Shaping a nanobody against a Rickettsiales MIP18 family-like protein

A phenylalanine on a loop, closely followed by a cysteine and a proline, is the landmark of this site. It belongs to the target, a MIP18 family-like domain-containing protein from a Rickettsiales bacterium, and the binder is a nanobody (VHH).

Target sequence, possibly one domain of the protein: MIDAQLNATLDDITDHQETRLEYINHITEKLKTCYDPEISTDIYTLGLIYDVKVTEARHVFVLQTLTSAFCPAVDDIVNGVKMAVESIPGLKCTVRVTMTPMWTRDMIDPEIRELMGL

Starting nanobody: QVQLQESGGGLVQAGESLRLSCAASGGTSSLQAYGWFRQAPGKEREFVASITWSGTVIYAMDFVKGRFTISRDNSKNTLYLQMNSLKPEDTAVYYCAAARLRAIRRIGRALTYWGQGTQVTVSS

The two are predicted to dock like this:
């Protein structure tokens, strides 16, 4: 009886501990699979993801930017982000695009920027 | 083959409104983004606003936010720019643009089509 009650409590704790930290780690890895079609580097490493929030209702809000304001790939990039996040079971994703602040190459890790010739 | 034709420009007084139109024809089914740019005398062409095929809208900051609205009528293949509260500094040639992605040697590159431009002149 005590062991069964303890196991139920531990299961509840484990479910809650699979929450924000695990989701953020998984979301980050999924975002690293999303690529800019003109720059052969993922959009997370490029610094194009400004914010990620996960609500208690398991809704993910991704705030992202673009390397330029007029880009024919916007729909593909935004949908790719949405699909990548939603591949994690139980998550729904809304992606918002902002040009504020404007993205600059300084948002890329300096060593990676050098290797890319940027 | 894609052709873009602007209309609706003209001379107006400060504080008035104008609505620019851009009719698209000729192989438009592959277009993925539509936009407005403007070029004032002696200045570089600058981005005003864009809208994607799915309806994602992006505005240039500071000077156009809250005064300009981009929209698109899919049934007529027509792009619009509603310009309210016009100021003399909005005086420019306004260009319609559309773009699609094309792959060249496995790299995605923008192929951009431009209209001829329509003059907007705002007097004080």
């Amino acid at each position: 009886m005590i062991d069964a009650q303890l196991n139920a409590t531990l299961d509840d704790i484990t479910d809650h501990q699979e929450t924000r930290l695990e989701y953020i780690n998984h979301i980050t890895e999924k975002l690293k699979t999303c690529y800019d079609p003109e720059i052969s580097t993922d959009i997370y490493t490029l610094g194009l993801i400004y914010d990620v929030k996960v609500t208690e209702a398991r809704h993910v809000f991704v705030l992202q930017t673009l390397t330029s304001a007029f880009c024919p790939a916007v729909d593909d990039i935004v949908n790719g982000v949405k699909m990548a996040v939603e591949s994690i079971p139980g998550l729904k994703c809304t992606v918002r695009v902002t040009m504020t602040p404007m993205w600059t190459r300084d948002m890329i890790d300096p060593e990676i920027r050098e290797l890319m010739g940027l | 083959q894609v052709q873009l034709q602007e209309s609706g420009g003209g001379l107006v007084q400060a504080g008035e409104s104008l609505r620019l139109s851009c009719a698209a024809s000729g192989g438009t089914s592959s277009l993925q983004a539509y936009g407005w740019f403007r070029q004032a005398p002696g200045k570089e062409r600058e981005f005003v606003a864009s809208i994607t095929w799915s309806g994602t809208v992006i505005y240039a900051m500071d000077f156009v936010k809250g005064r300009f609205t981009i929209s698109r009528d899919n049934s007529k293949n027509t792009l619009y720019l509603q310009m309210n509260s016009l100021k003399p500094e909005d005086t420019a040639v306004y260009y319609c643009a559309a773009a699609r992605l094309r792959a060249i040697r496995r790299i995605g590159r923008a192929l951009t089509y431009w209209g001829q431009g329509t003059q907007v002149t705002v007097s004080s």

The structures, and every verdict on whether a mutation helps, harms or leaves binding alone, are computed rather than measured. Residues are numbered sequentially along each chain, not by an antibody scheme.

At the outset, the nanobody's A33, F37, F47, S50, A97 and A99 surround that phenylalanine, target F70. CDR2 hydrogen-bonds to target A69 and D75, while CDR3 reaches target P37, E38 and P72. Each mutant is built on and compared with the running best, initially the starting nanobody. All mutations are in the binder.

What does G35L + R100K + L101R do?

Result: The modelled interface deteriorates sharply, and no reliable pose emerges. Binder G35 lies at the edge of target F70, and binder L101 rests on target P37, P72 and A73. Leucine may crowd the phenylalanine, or arginine may suit the nonpolar patch poorly, but the effects cannot be separated.

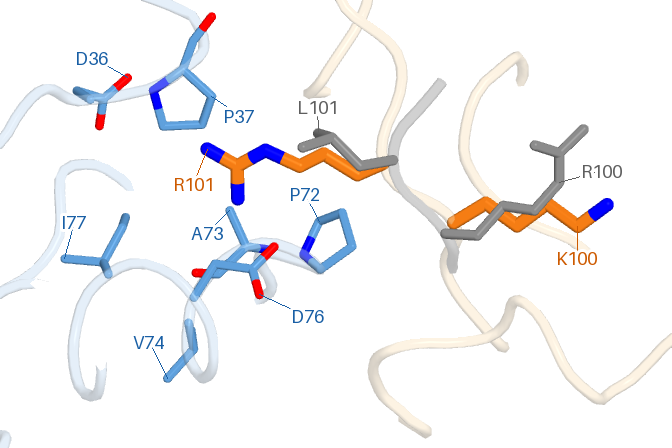
L101R and R100K are laid onto the earlier pose near target P37, P72 and A73, with old side chains gray, new ones orange and target residues blue. Dashes in these pictures mark polar contacts in a single prediction; the description keeps to bonds found in a majority of the models.

What happens with R100G alone?

Result: The modelled interface deteriorates. Binder R100, in CDR3, only grazes target P72, and the mutant cannot be placed with confidence, so the contacts do not explain the loss.

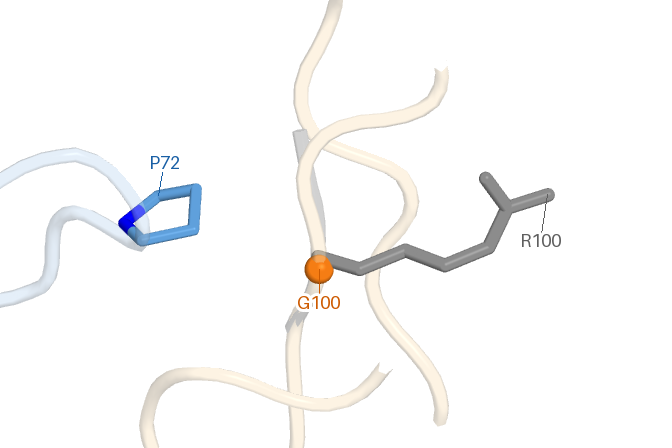
R100G is overlaid on the earlier pose beside target P72.

How does Q32R + A33I + R100G fare?

Result: The modelled interface improves, and this mutant becomes the running best. In CDR1, binder A33 meets only target F70, whereas isoleucine covers target F70, C71 and P72, plausibly a better match for this nonpolar loop. Binder R32 lies against target P72 as the glutamine did, and binder G100 just brushes it. Elsewhere, binder I58, I104 and T112 gain contacts, while binder S50 leaves target F70 and CDR3 lets go of target P37. This comparison credits no single mutation.

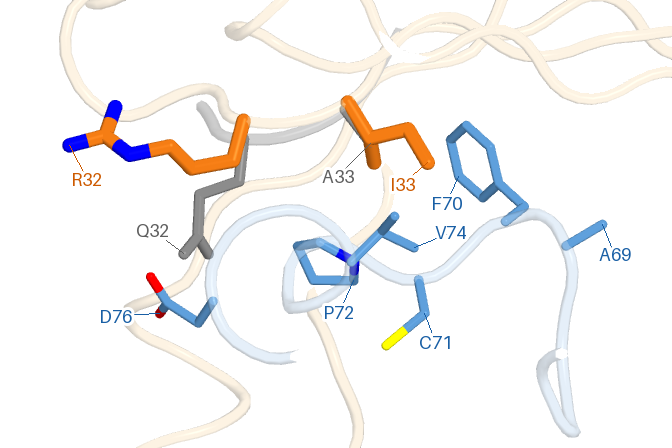
A33I and Q32R appear with target F70, C71 and P72.

What comes of Y34H + G35N + S54P?

Result: A large deterioration of the modelled interface follows, with no dependable pose. Binder Y34 and G35 border target F70, and binder S54 hydrogen-bonds to target D75 through both backbone and side chain. Proline has neither an amide hydrogen nor a hydroxyl to offer, which is one possible cause; a polar asparagine beside the ring is another.

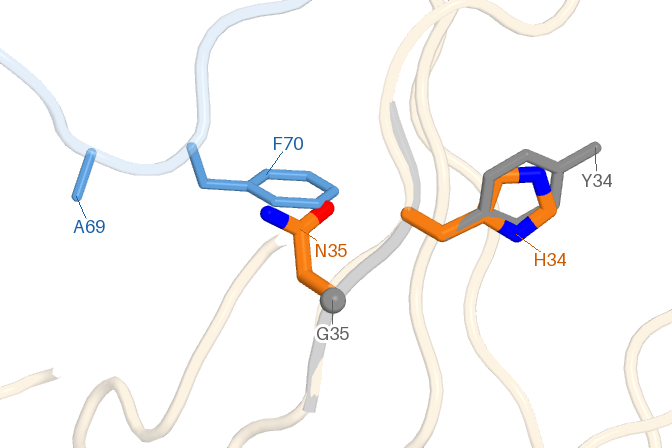
G35N and Y34H are set on the earlier pose near target A69 and F70.

What is the effect of I107K?

Result: The modelled interface holds about level, and the mutation is not kept. Neither isoleucine nor lysine at this CDR3 position makes a lasting target contact here, which may be why the charge matters little.

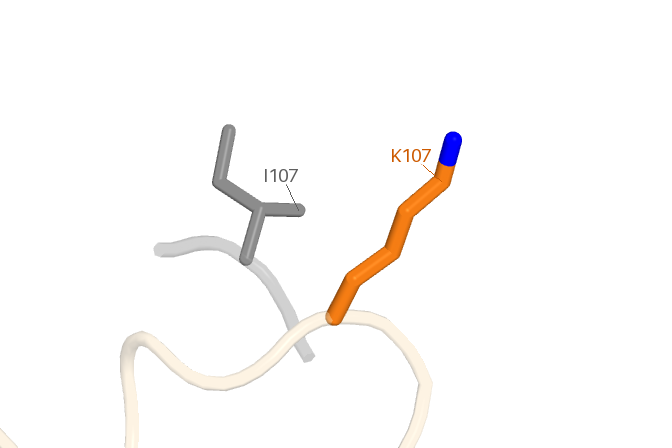
I107K is shown with no target residue near enough to draw.

What about W53I + I58V + L101D?

Result: Little changes in the modelled interface overall, so the running best stays. Binder position 53 skims target D75 with either side chain. The shorter binder V58 keeps target V97 and M99 but gives up A69 and V74, and binder D101 loses the leucine's hold on target P72 and A73. A new hydrogen bond from binder D62 to target T100 may offset some of the lost packing.

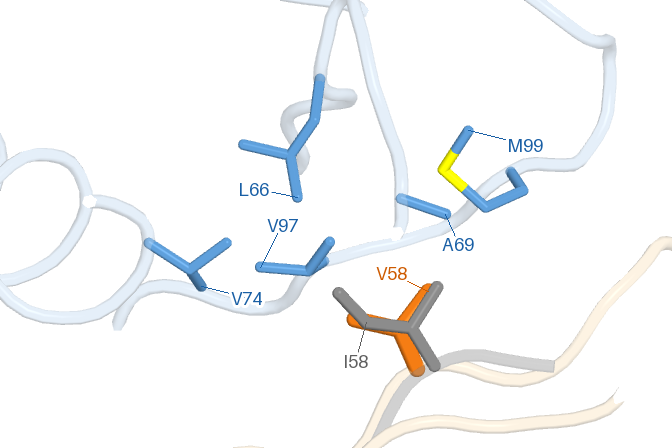
I58V is drawn among target A69, V74, V97 and M99.

What does the reversion R32Q do?

Result: The modelled interface deteriorates, so binder R32 remains. This single mutation shows that arginine contributes in this background. Both side chains lie against target P72, and the mutant trades a contact from binder T112 to target F70 for one from binder A110 to target P72, leaving the cause unclear. A positive charge may suit this acidic target.

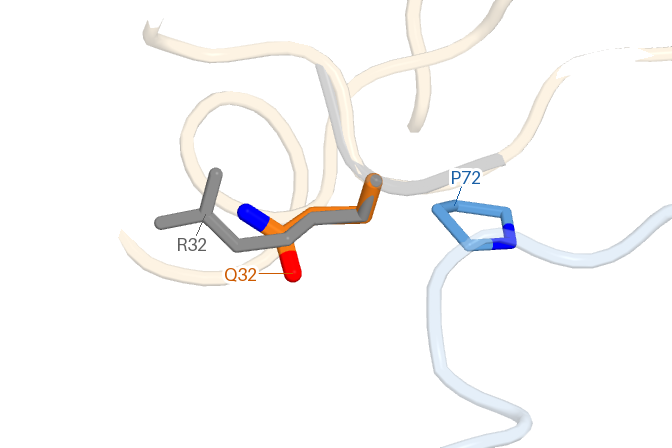
R32Q is seen next to target P72.

How does Y34V + S50L + I58Y turn out?

Result: The modelled interface deteriorates badly. Binder position 34 stays marginal to target F70. Binder L50 presses on that ring but cannot make the serine's hydrogen bond to the backbone of target A69, and binder Y58 exchanges target A69 and M99 for A4 and L6. The nanobody shifts, and binder S54 loses its backbone bond to target D75. The added bulk may push CDR2 out of position.

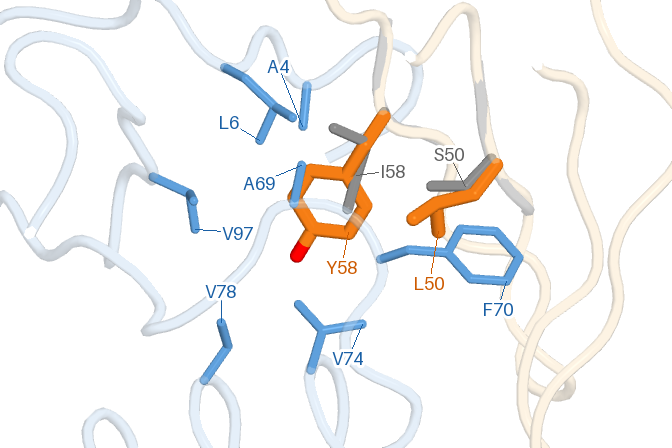
I58Y and S50L appear with target A4, L6, A69, F70, V74 and V97.

What follows from G35A?

Result: The modelled interface is essentially as good as before, and glycine is retained. The added methyl group reaches target F70, which glycine hardly touches. There seems to be room for a small side chain, though no clear reward.

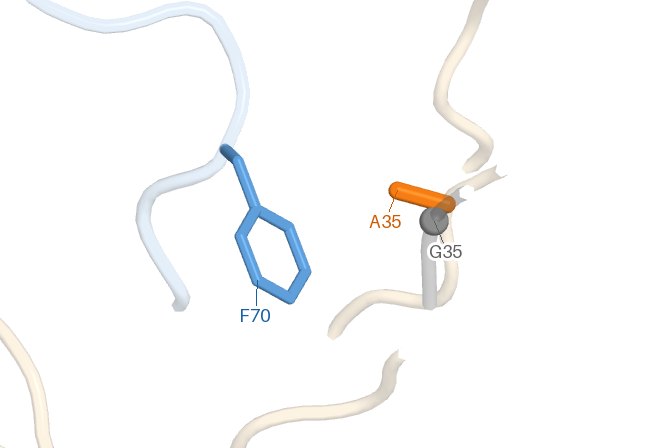
G35A sits beside target F70.

Where does S54W + I58T + A97G lead?

Result: The modelled interface deteriorates steeply, and the pose becomes uncertain. These mutations remove a hydroxyl that bonds to target D75, put a smaller, more polar residue by target V97 and M99, and delete a methyl group that touches target F70. Any of them could contribute.

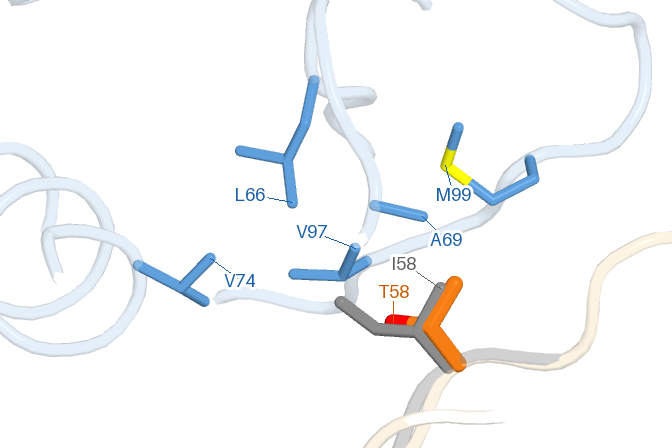
I58T is placed on the earlier pose among target A69, V74, V97 and M99.

And S54K + I58R + L101V?

Result: Here too the modelled interface deteriorates greatly, with no trustworthy pose. Lysine could in principle pair with target D75, but may be too long to replace the serine's close hydrogen bond. Arginine brings charge to the hydrophobic patch around target V97, and valine shortens the side chain facing target P72 and A73. The blame cannot be apportioned.

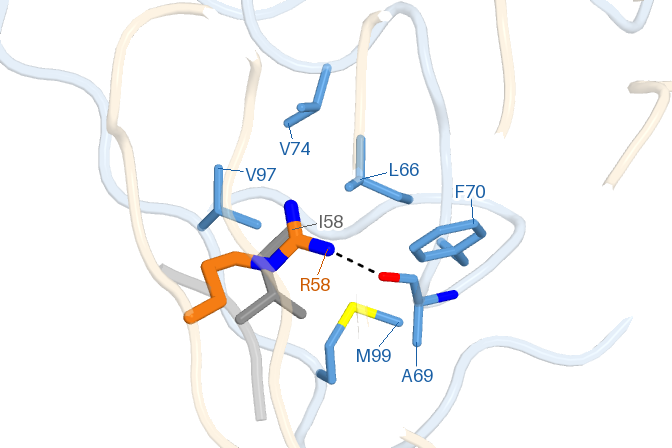
I58R is shown with target A69, V74, V97 and M99.

What does T56L bring?

Result: The modelled interface improves, making this mutant the running best. Binder T56, in CDR2, only skirts target V74, D75 and V97, whereas leucine settles against V97. A longer nonpolar side chain probably suits this valine-rich surface, even though binder I58 loses target V74 and binder I104 loses target P72.

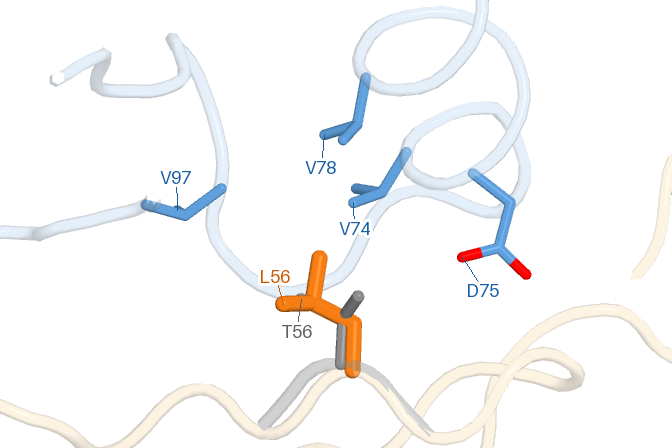
T56L faces target V74, D75, V78 and V97.

How does V57Y, one position along, compare?

Result: The modelled interface deteriorates, and the mutant is set aside. Binder V57 has no stable contact, while tyrosine spreads over target V74, D75, V78 and V97, and binder Y59 comes onto target A69 and M99. However, target D75 loses its hydrogen bonds to binder T52 and the backbone of binder S54, and binder L56 leaves target V97. These losses apparently outweigh the new packing.

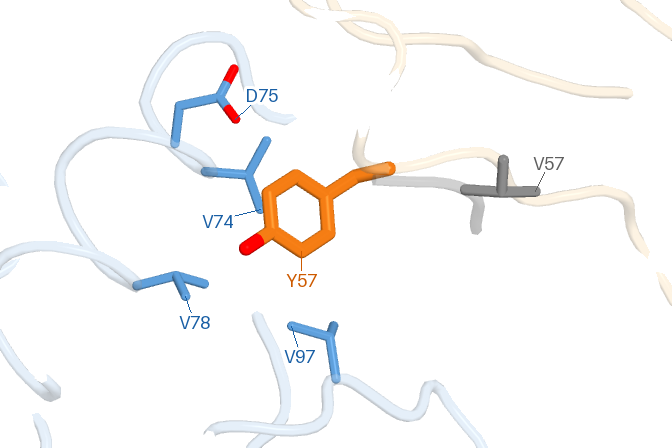
V57Y is drawn with target V74, D75, V78 and V97.

What happens with T52S + V57Y + L111V?

Result: The modelled interface improves, and all three mutations enter the running best. The pose shifts, with binder Y57 and Y59 covering the same target residues as in the previous mutant and taking over contacts from binder L56 and I58. This time target D75 stays hydrogen-bonded to binder S52 and the backbone of binder S54, and binder L101 regains target P37. The smaller serine may let the tyrosine fit without disturbing those bonds. Binder position 111 has no steady target contact either way, but an indirect role for L111V is not excluded.

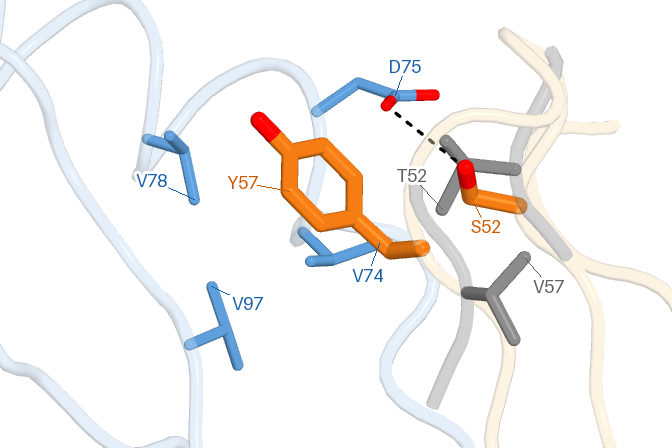
V57Y and T52S are drawn with target V74, D75, V78 and V97.

What does S52R + L101H + G108S do?

Result: The modelled interface deteriorates severely, leaving no credible pose. All three sites touch the target in the running best: binder S52 bonds to target D75, binder L101 lies over target P37, E38, P72 and A73, and binder G108 shares a backbone hydrogen bond with target P37. Arginine may be too large, histidine too polar, or serine too restrictive for the loop.

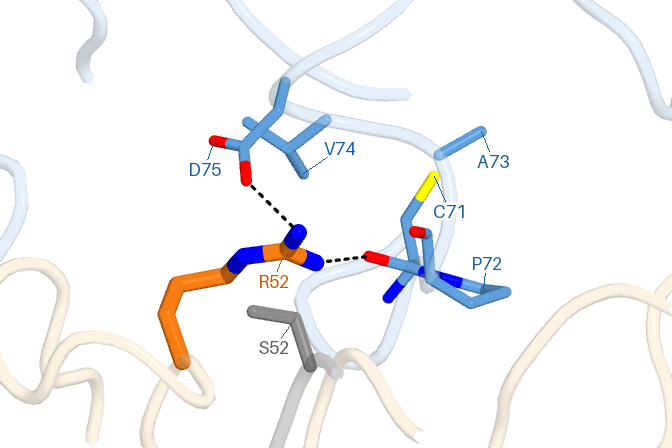
S52R appears near target P72, V74 and D75.

The best design overall is the T52S + V57Y + L111V mutant, which differs from the start by Q32R + A33I + T52S + T56L + V57Y + R100G + L111V. Its modelled interface is far better than the starting one, though it is predicted with only moderate confidence.

Final nanobody: QVQLQESGGGLVQAGESLRLSCAASGGTSSLRIYGWFRQAPGKEREFVASISWSGLYIYAMDFVKGRFTISRDNSKNTLYLQMNSLKPEDTAVYYCAAAGLRAIRRIGRAVTYWGQGTQVTVSS

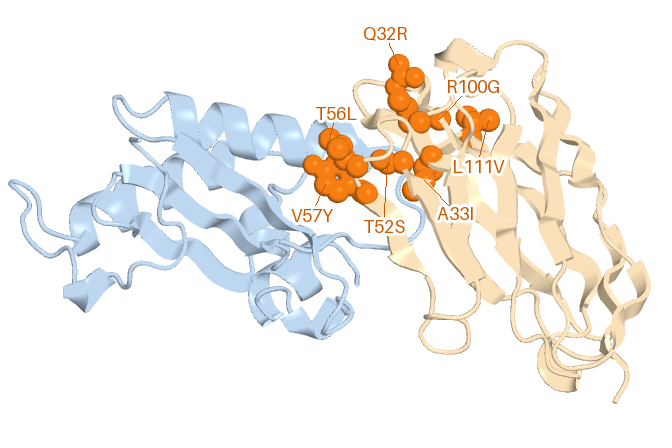
The whole final complex shows the target in pale blue, the binder in pale orange and side chains that differ from the start as orange spheres.

What does this target want from a binder? The predictions favor a nonpolar enclosure for target F70 and P72, built from binder I33, the framework aromatics F37 and F47, and the small A97 and A99. Arginine is preferred to glutamine at binder position 32, and glycine or alanine fits at 35. They also favor small hydrogen-bond donors in CDR2, with binder S50 meeting the backbone of target A69, and binder S52, S54 and the W53 backbone holding target D75. Binder Y57 and Y59 cover the hydrophobic surface of target A69, V74, V78, V97 and M99, an arrangement favored only in the mutant that also preserves the bonds to target D75. In CDR3, the aliphatic L101 and I107 and the backbones of G108 and A110 engage the target's P37 and E38 loop, although earlier designs tolerate some change there.

The predictions argue against buying extra packing at the cost of the hydrogen bonds to target D75. They also disfavor mutants that replace binder S54, exceed alanine's size at binder position 35, add bulk at 50 or 52, or put tyrosine, threonine or arginine at 58. Those mutations come only in combinations, so each is a caution rather than an established cause.